Target, the swarming motility protein YbiA from Flavobacterium: MLKAAFSNYSVKLKGKTWKTSEHYFQAQKFENKNYQNLIANAASPMKAAELGRSRKEKIKQNWDNIKDNVMYEVLKAKFTQHQELKELLIQTKDAILVEHTENDSYWGDSGDGSGKNKLGKILMKIREEINEVNL
Starting binder, a nanobody: QVQLVESGGGLVQAGGTLKLSCAASGSLLSLSIMAWYRQAPGKQRELVASITRGDGTNYADSVKGRFTISKDNAENTLYLRMNSLKPEDTAVYYCKADKPFLPLILIYWGQGTQVTVSS

Backbone model:
């Protein structure tokens, strides 16, 4: 389950509306347009993530170099296009935001704080950018 | 706005006692795992004591038997009672709150209060 509260928001990017940020993120991993459309049309963010883990399609050669910006891009869009999410992010004030999961050391904290927490860092950057506009 | 404010630090002689307070904003105390950390000059910040929402406590070995963490939900305040103070307890003491906000955890830090223990 988990995070249904943040996963059910559409996002407008690159001239179209994506069902969720997960659909966008996973589609951007691949060069093949037909496979991108398959991911975009997935019935759920969980199915989109499953399709994004497939080894049957070639992942962009530079994916590891661009994935942080792709995540920033889609999260910035999500949290600025939906007032409810924007307000929730502002309400965290000066908290350090941590993606707390045993299953991810890059985007999260590995459950014990040893992970890179790239998702939390991106969200804190977006929070600061939103607060600057509101000044 | 500052969410955690420490007070009660100061200069005390070895063997003395101090009680630190950390005033929390809103419902932060009741919703969070609370902790005291300290940082001595030239050292990394270290955990001193923690208290769960269910009042379970944990202490660093260096302070067991001398320090007591407690909280008052009605006053929205976390405490650290420090007995038998030693010069090596000299540090800036920080209040920390870990508030669940699934899938995230929100971490708030106070700005710290200086404790100096003289011989």
């Amino acid at each position: 389950m988990l995070k249904a509260a943040f996963s059910n928001y559409s996002v407008k990017l690159k001239g179209k509306t994506w069902k969720t940020s997960e659909h966008y993120f996973q589609a951007q991993k691949f060069e093949n347009k037909n496979y991108q459309n398959l991911i975009a049309n997935a019935a759920s963010p969980m199915k989109a993530a499953e399709l994004g883990r497939s080894r049957k399609e070639k992942i962009k050669q530079n994916w590891d170099n661009i994935k942080d910006n792709v995540m920033y891009e889609v999260l910035k869009a999500k949290f600025t296009q939906h007032q409810e999410l924007k307000e929730l992010l502002i309400q965290t004030k000066d908290a350090i935001l941590v993606e707390h999961t045993e299953n991810d050391s890059y985007w999260g904290d590995s459950g014990d704080g040893s992970g890179k927490n790239k998702l939390g860092k991106i969200l804190m950057k977006i929070r600061e950018e939103i607060n600057e506009v509101n000044l | 706005q500052v969410q955690l404010v420490e007070s009660g630090g100061g200069l005390v002689q070895a063997g003395g006692t101090l009680k630190l307070s950390c005033a929390a904003s809103g419902s932060l105390l009741s919703l969070s795992i609370m902790a005291w950390y300290r940082q001595a000059p030239g050292k990394q910040r270290e955990l001193v004591a923690s208290i769960t929402r269910g009042d379970g406590t944990n202490y660093a070995d260096s302070v067991k038997g001398r320090f007591t963490i407690s909280k008052d939900n009605a006053e929205n305040t976390l405490y650290l009672r420090m007995n038998s103070l030693k010069p090596e307890d000299t540090a800036v003491y920080y209040c920390k709150a870990d508030k669940p906000f699934l899938p995230l955890i929100l971490i708030y830090w106070g700005q710290g209060t200086q404790v100096t223990v003289s011989s």

Residues are numbered sequentially along each chain as shown, not by an antibody numbering scheme. Both the structures and the effect of each replacement are computed, the effects being read from how a structure prediction model rates the interface. Nothing here is measured, and whether any of these designs really binds is unknown.

In the starting model, the nanobody meets YbiA through its third loop, CDR3. Binder Phe101 rests against the target's Phe6, and Pro103 against Lys3 and Phe6. Leu104 reaches the target's Val98, Glu99 and Leu123. Ile105 and Ile107 form backbone-to-backbone hydrogen bonds with Val98 and Ile96 on a target strand, so the loop runs alongside that strand. Ile105 also touches His100, and Ile107 touches Val98. Between them, Leu106 sits on Thr92. Tyr108 uses its side chain to hydrogen-bond the backbone of Thr92, and it also touches Ala95.

Each round below changes one or two binder residues in the working design, the best one so far. A change is carried forward only if the prediction improves.

## Round 1: positions 102 and 108

The replacements are Leu102Ile/Tyr108Phe. Leu102 has no steady contact with the target, while Tyr108 has the hydrogen bond to Thr92 and the contact with Ala95.

If Leu102Ile/Tyr108Phe is introduced into the binder, binding to the target is predicted to weaken, so the working design stays as it was. Phe108 still touches Ala95 but has lost the hydrogen bond, and Ile102 gains nothing steady. Phenylalanine lacks tyrosine's hydroxyl, so the missing polar contact is a likely part of the cost, though the pair was tested together.

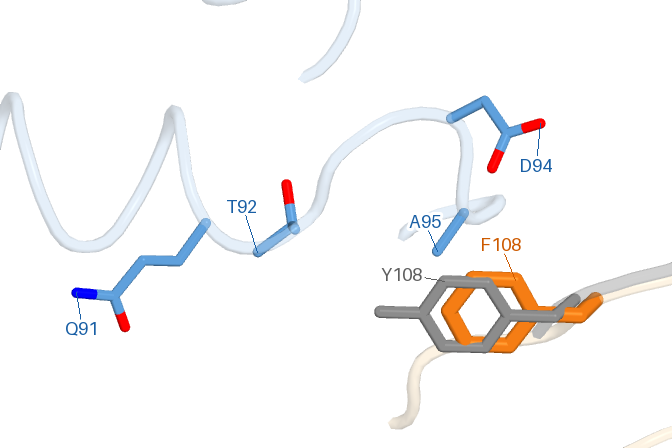
Close-up of Tyr108Phe, with the old side chain in gray, the new one in orange and the target's Gln91, Thr92, Asp94 and Ala95 in blue. Dashes in these pictures mark polar contacts in a single prediction; the description keeps to bonds found in a majority of the models.

## Round 2: positions 101 and 105

Next come Phe101Ser/Ile105Asn. Phe101 covers the target's Phe6; Ile105 touches His100 and pairs with the Val98 backbone.

Our model estimated that Phe101Ser/Ile105Asn greatly diminished binding, and neither replacement is kept. The model no longer places either residue against the target with any confidence. Both changes swap a greasy side chain for a smaller or more polar one, which probably suits this largely nonpolar patch poorly. The round can't say which matters more.

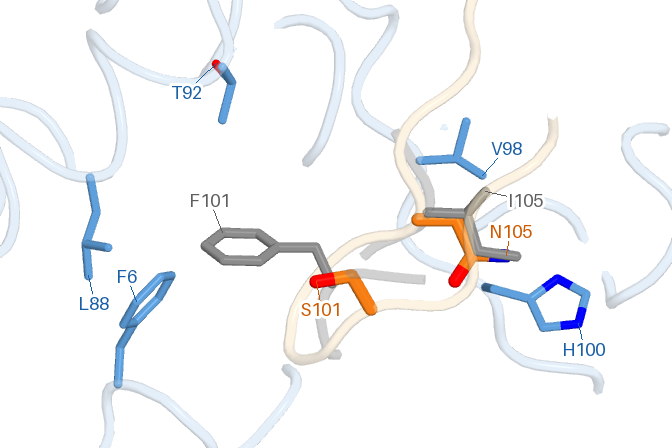
Close-up of Ile105Asn and Phe101Ser near the target's Phe6, Leu88, Thr92, Val98 and His100.

## Round 3: positions 103 and 104

Here the replacements are Pro103Tyr/Leu104Val. Pro103 lies on the target's Lys3 and Phe6, and Leu104 on Val98, Glu99 and Leu123.

Looked at Pro103Tyr/Leu104Val today. Predicted call: binding is sharply reduced, and the working design is unchanged. The new side chains have no reliable placement, so there are no new contacts to read. One is much bulkier than before and the other slightly shorter; a poorer fit is plausible, but the two effects can't be separated.

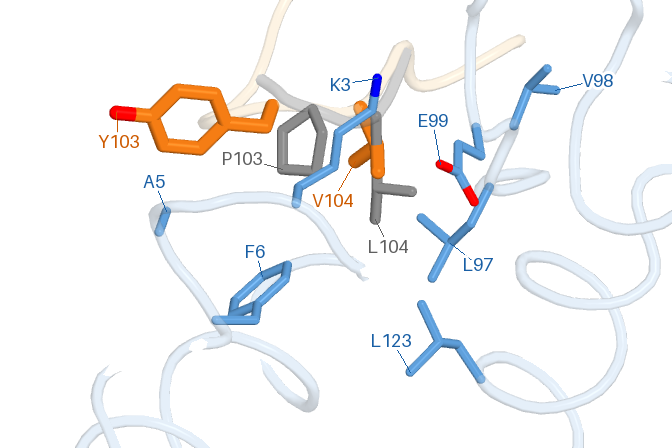
Close-up of Pro103Tyr and Leu104Val, with the target's Lys3, Ala5, Phe6, Leu97, Val98, Glu99 and Leu123.

## Round 4: positions 104 and 108

This round makes Leu104Tyr/Tyr108Lys. Leu104 has the same three target neighbors as before, and Tyr108 still bonds to the Thr92 backbone and touches Ala95.

Once Leu104Tyr/Tyr108Lys is made, the predicted interaction with the target is badly undermined, and the pair is dropped. Neither new residue settles into a trustworthy position. Lysine brings a positive charge where an aromatic ring had been, and tyrosine is larger than leucine. Either could disturb the fit.

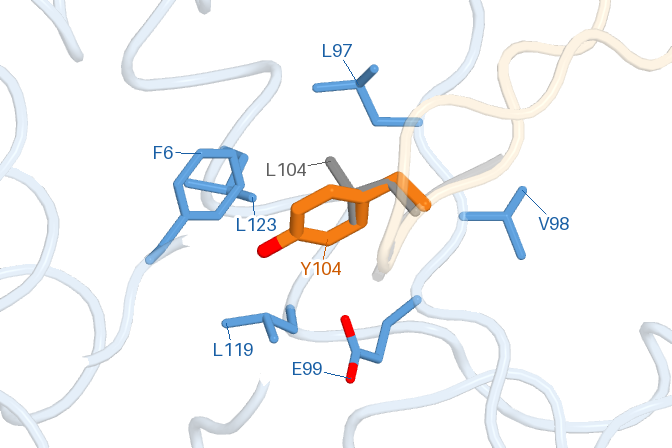
Close-up of Leu104Tyr, with the target's Phe6, Leu97, Val98, Glu99, Leu119 and Leu123.

## Round 5: positions 101 and 106

The replacements are Phe101Tyr/Leu106Phe. Phe101 touches the target's Phe6, and Leu106 touches Thr92.

Our model suggests that Phe101Tyr/Leu106Phe enhances recognition of the target, and both are carried forward. Tyr101 now reaches the target's Ala5, Phe6 and Leu88, while Phe106 covers Leu88, Thr92 and Leu97. Nearby, binder Pro103 and Leu104 both pick up Leu2. The larger aromatic surface at 106 is a reasonable explanation, but the gain belongs to the pair.

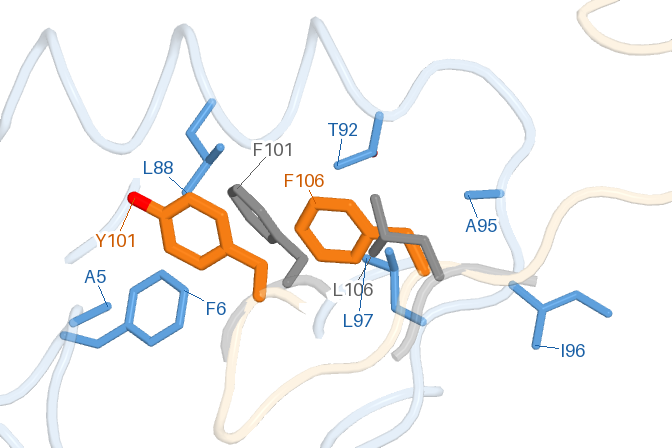
Close-up of Leu106Phe and Phe101Tyr, with the target's Ala5, Phe6, Leu88, Thr92, Ala95, Ile96 and Leu97.

## Round 6: position 107

A single replacement, Ile107Met. Ile107 pairs with the target's Ile96 through the backbone and rests its side chain on Val98.

It is Ile107Met whose predicted consequences are reported here: binding holds at about the same level, and the working design keeps Ile107. Met107 retains the backbone bond and the Val98 contact, and adds Ile96. Gln1, at the start of the nanobody, also gains a hydrogen bond to the target's Lys93. Methionine is another flexible, nonpolar side chain, which probably explains why the exchange is tolerated.

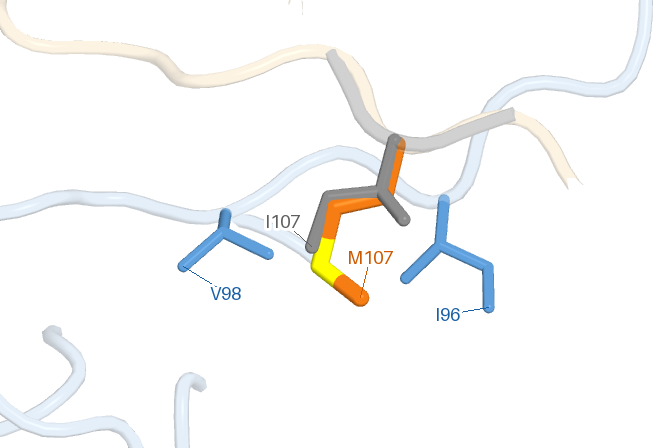
Close-up of Ile107Met beside the target's Ile96 and Val98.

## Round 7: positions 106 and 107

Now Phe106Leu/Ile107Val, which returns 106 to its starting residue. Phe106 covers the target's Leu88, Thr92 and Leu97; Ile107 has its Ile96 backbone bond and Val98 contact.

If Phe106Leu/Ile107Val is introduced into the binder, binding to the target is expected to weaken severely, so the working design remains. Leu106 touches only Thr92 and Ala95, whereas Val107 keeps its backbone bond and nonpolar contacts. Elsewhere, Tyr101 loses Phe6 and Pro103 loses a backbone bond to His100, despite some new polar contacts. The smaller side chain at 106 may leave the surface less well covered, though this pair doesn't prove it.

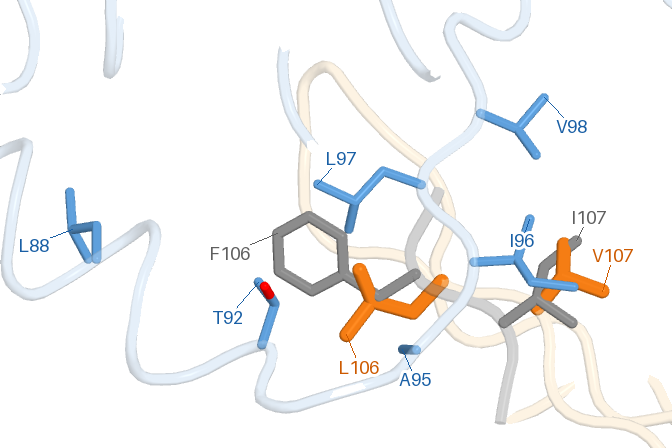
Close-up of Phe106Leu and Ile107Val, with the target's Leu88, Thr92, Ala95, Ile96, Leu97 and Val98.

## Round 8: positions 30 and 31

Attention moves to CDR1, with Ser30Asn/Leu31Phe. Neither Ser30 nor Leu31 has a steady contact with the target.

Our model estimated that Ser30Asn/Leu31Phe strongly diminished binding, and the pair is not kept. The new residues have no dependable placement. Since the old ones weren't touching the target, the contacts don't explain this result.

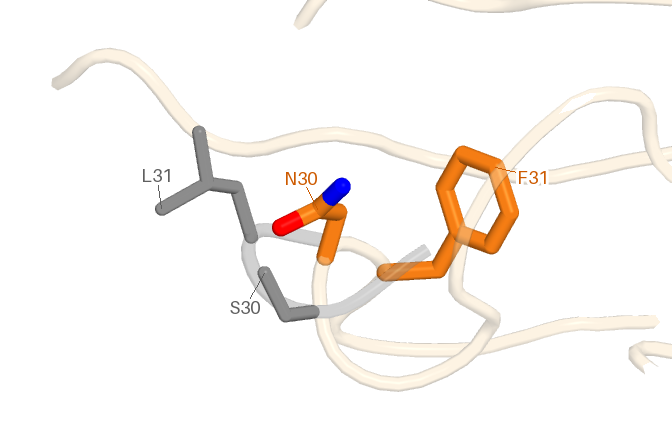
Close-up of Ser30Asn and Leu31Phe, with no target residue close enough to be drawn.

## Round 9: position 102

One replacement, Leu102Ala. In the working design Leu102 only grazes the target's Ala4, Ala5 and His100.

Looked at Leu102Ala today. Predicted call: it enhances binding, and Ala102 joins the working design. Its contacts are still slight, now with Lys3, Ala4, Ala5 and Phe6. A small side chain may simply fit this spot with less crowding, but such faint contacts are thin evidence for any cause.

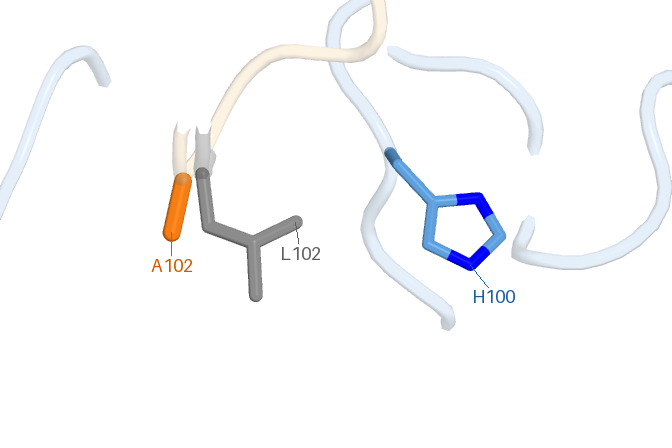
Close-up of Leu102Ala near the target's His100.

## Round 10: position 106

The replacement is Phe106Gly. In the current working design, Phe106 sits on the target's Thr92 and Leu97.

Once Phe106Gly is made, the interaction with the target is predicted to be heavily undermined, and Phe106 stays. The model finds no reliable position for Gly106. Glycine has no side chain to cover the target and also makes a loop more flexible, so lost contact surface is the likely reason.

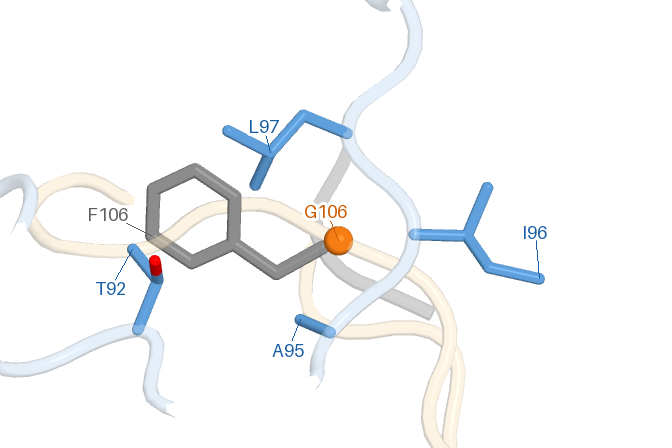
Close-up of Phe106Gly, the variant laid onto the earlier design's pose, with the target's Thr92, Ala95, Ile96 and Leu97.

## Round 11: position 108

Tyr108His is tested alone. Tyr108 hydrogen-bonds the Thr92 backbone through its side chain and touches the target's Thr92 and Ala95.

Our model suggests that Tyr108His greatly hinders recognition of the target, so Tyr108 is retained. His108 keeps only the Ala95 contact. Histidine is a smaller ring, and losing both the hydrogen bond and the contact with Thr92 probably accounts for much of the drop.

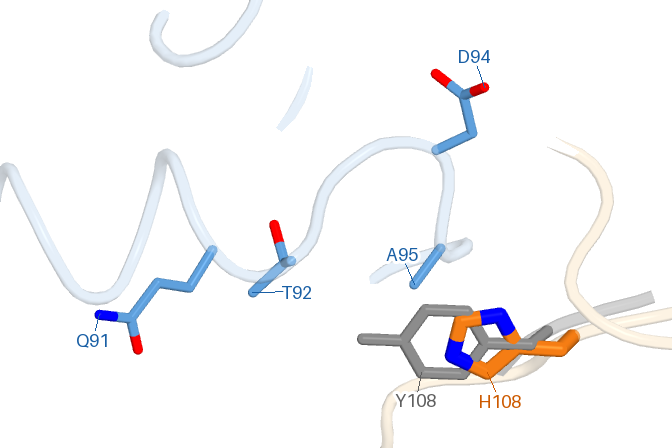
Close-up of Tyr108His, with the target's Gln91, Thr92, Asp94 and Ala95.

## Round 12: positions 102 and 103

The pair is Ala102Pro/Pro103Gly. Ala102 has its slight contacts, while Pro103 rests on the target's Leu2, Lys3 and Phe6 and shares a backbone-to-backbone hydrogen bond with His100.

It is Ala102Pro/Pro103Gly whose predicted consequences are reported here: binding worsens dramatically, and neither is adopted. Pro102 now grazes only Tyr9 of the target, and Gly103 has faint contacts with Lys3, Ala4 and Ser7. The His100 bond is gone. Glycine offers little surface and more flexibility, a plausible cause, but the proline at 102 changed too.

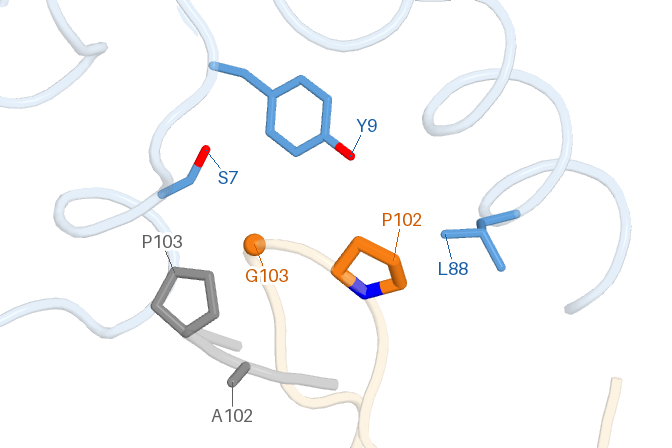
Close-up of Pro103Gly and Ala102Pro, the old binder laid onto the new pose, with the target's Ser7, Tyr9 and Leu88.

## Round 13: positions 101 and 104

This time, Tyr101Leu/Leu104Lys. Tyr101 touches the target's Ala5, Phe6 and Leu88, and Leu104 touches Leu2, Phe6, Glu99 and Leu123.

If Tyr101Leu/Leu104Lys is introduced into the binder, binding to the target is predicted to weaken greatly, and the working design holds its place. Neither residue is placed with confidence. Lysine could in principle attract Glu99, but its charge sits poorly among the nonpolar neighbors. The loss of the ring at 101 may contribute as well.

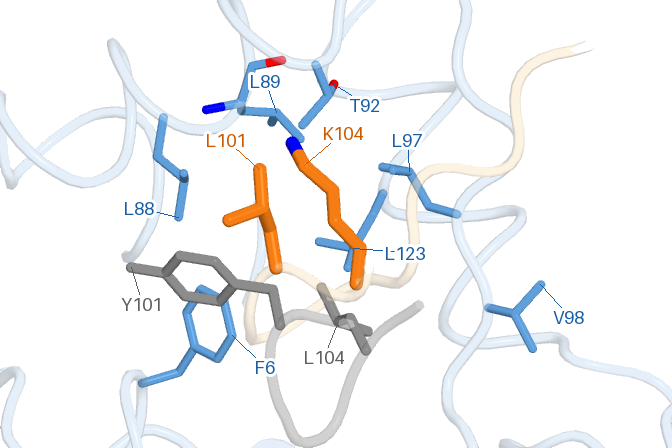
Close-up of Leu104Lys and Tyr101Leu, the variant laid onto the earlier design's pose, with the target's Phe6, Leu88, Leu89, Thr92, Leu97, Val98 and Leu123.

## Round 14: positions 101 and 107

The replacements are Tyr101Asp/Ile107Trp. Tyr101 has the same three target neighbors, and Ile107 has its Ile96 backbone bond and Val98 contact.

Our model estimated that Tyr101Asp/Ile107Trp severely diminished binding, and both are set aside. No dependable contacts remain for either residue. Aspartate puts a negative charge against a nonpolar patch, and tryptophan is far bulkier than isoleucine. Both are credible problems, and the round doesn't separate them.

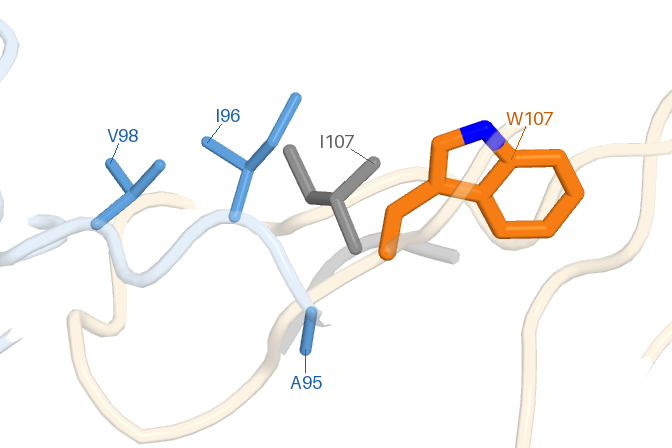
Close-up of Ile107Trp, the variant laid onto the earlier design's pose, with the target's Ala95, Ile96 and Val98.

## Round 15: position 106

Phe106His is a single replacement. Phe106 lies on the target's Thr92 and Leu97.

Looked at Phe106His today. Predicted call: binding is greatly reduced, and Phe106 remains. His106 has no trustworthy placement. Histidine is aromatic but smaller and more polar than phenylalanine, so a ring alone doesn't seem to be enough here.

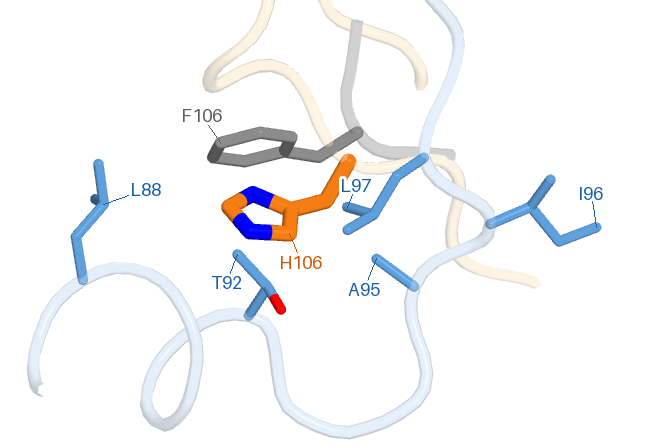
Close-up of Phe106His, the variant laid onto the earlier design's pose, with the target's Leu88, Thr92, Ala95, Ile96 and Leu97.

## Round 16: positions 102 and 107

Here the pair is Ala102Pro/Ile107Val. Ala102 makes slight contact with the target's Lys3, Ala4, Ala5 and Phe6; Ile107 has its Ile96 backbone bond and Val98 contact.

Once Ala102Pro/Ile107Val is made, the predicted interaction with the target is preserved much as in the working design, which is left unchanged. Pro102 grazes the same four residues, and Val107 keeps the backbone bond but not the Val98 contact. Both new side chains are compact and nonpolar, which may be why the pair is tolerated.

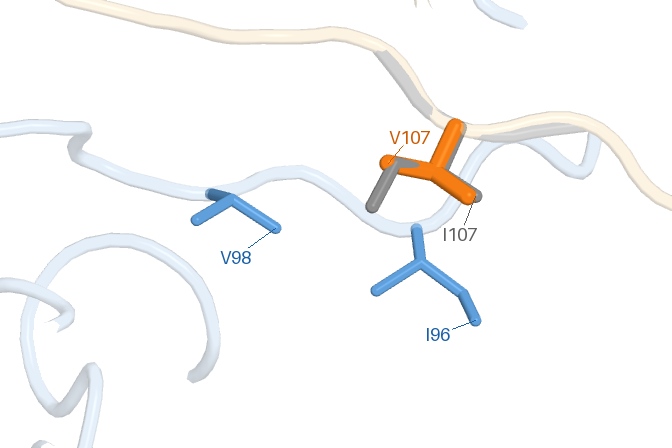
Close-up of Ile107Val beside the target's Ile96 and Val98.

## Round 17: position 101

The replacement is Tyr101Lys, alone. Tyr101 touches the target's Ala5, Phe6 and Leu88.

Our model suggests that Tyr101Lys severely hinders recognition of the target, so Tyr101 stays. Lys101 has no confident position. Trading an aromatic ring for a charged, flexible chain beside three nonpolar residues is the likely reason.

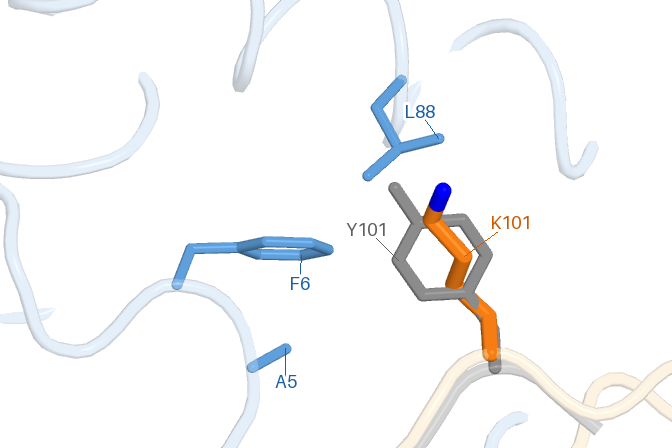
Close-up of Tyr101Lys, with the target's Ala5, Phe6 and Leu88.

## The overall best

The best design is the one reached in round 9. It carries Phe101Tyr, Leu102Ala and Leu106Phe, and its predicted binding is far better than the start's.

Final binder: QVQLVESGGGLVQAGGTLKLSCAASGSLLSLSIMAWYRQAPGKQRELVASITRGDGTNYADSVKGRFTISKDNAENTLYLRMNSLKPEDTAVYYCKADKPYAPLIFIYWGQGTQVTVSS

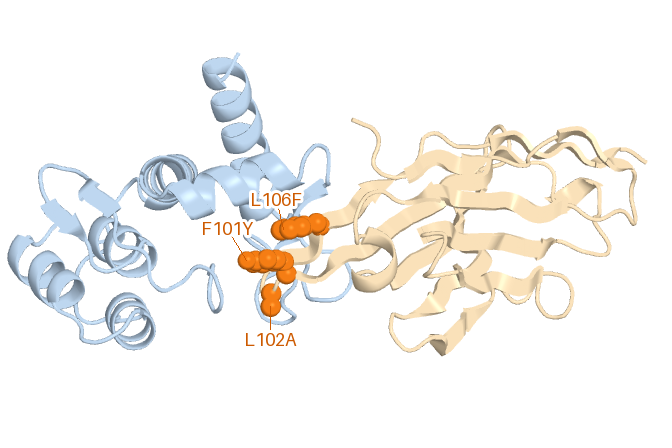
The whole final complex, with the target in pale blue, the binder in pale orange and the side chains that differ from the start shown as orange spheres.

## What this target wants from a binder

The predictions favor a mostly nonpolar CDR3 lying along the target strand from Ile96 to Glu99, with residues 101 to 108 carrying nearly all the contact. Gln1 adds a hydrogen bond to the target's Lys93.

At 101, they favor an aromatic side chain, with tyrosine in the best design. Lysine fails alone, while serine, leucine and aspartate fail only in pairs. At 102, small alanine does best, and proline is tolerated in one pair. Proline at 103 and leucine at 104 look worth keeping, although every alternative there was tested alongside another change. The same caution applies to Ile105, where asparagine is the only alternative tried.

At 106, phenylalanine is the clearest preference: glycine and histidine each cost a great deal alone. Position 107 is more forgiving. Methionine holds steady, as does valine in one pair, so a modest nonpolar side chain with the backbone bond to Ile96 seems sufficient. At 108, tyrosine combines a ring with a hydrogen bond to Thr92; histidine alone loses that bond and much of the predicted binding.

What the predictions warn against is charge or strong polarity in the nonpolar parts of this loop, and lost side-chain surface at 106. They also advise care with CDR1 positions 30 and 31, where a paired change was costly for reasons the contacts don't show.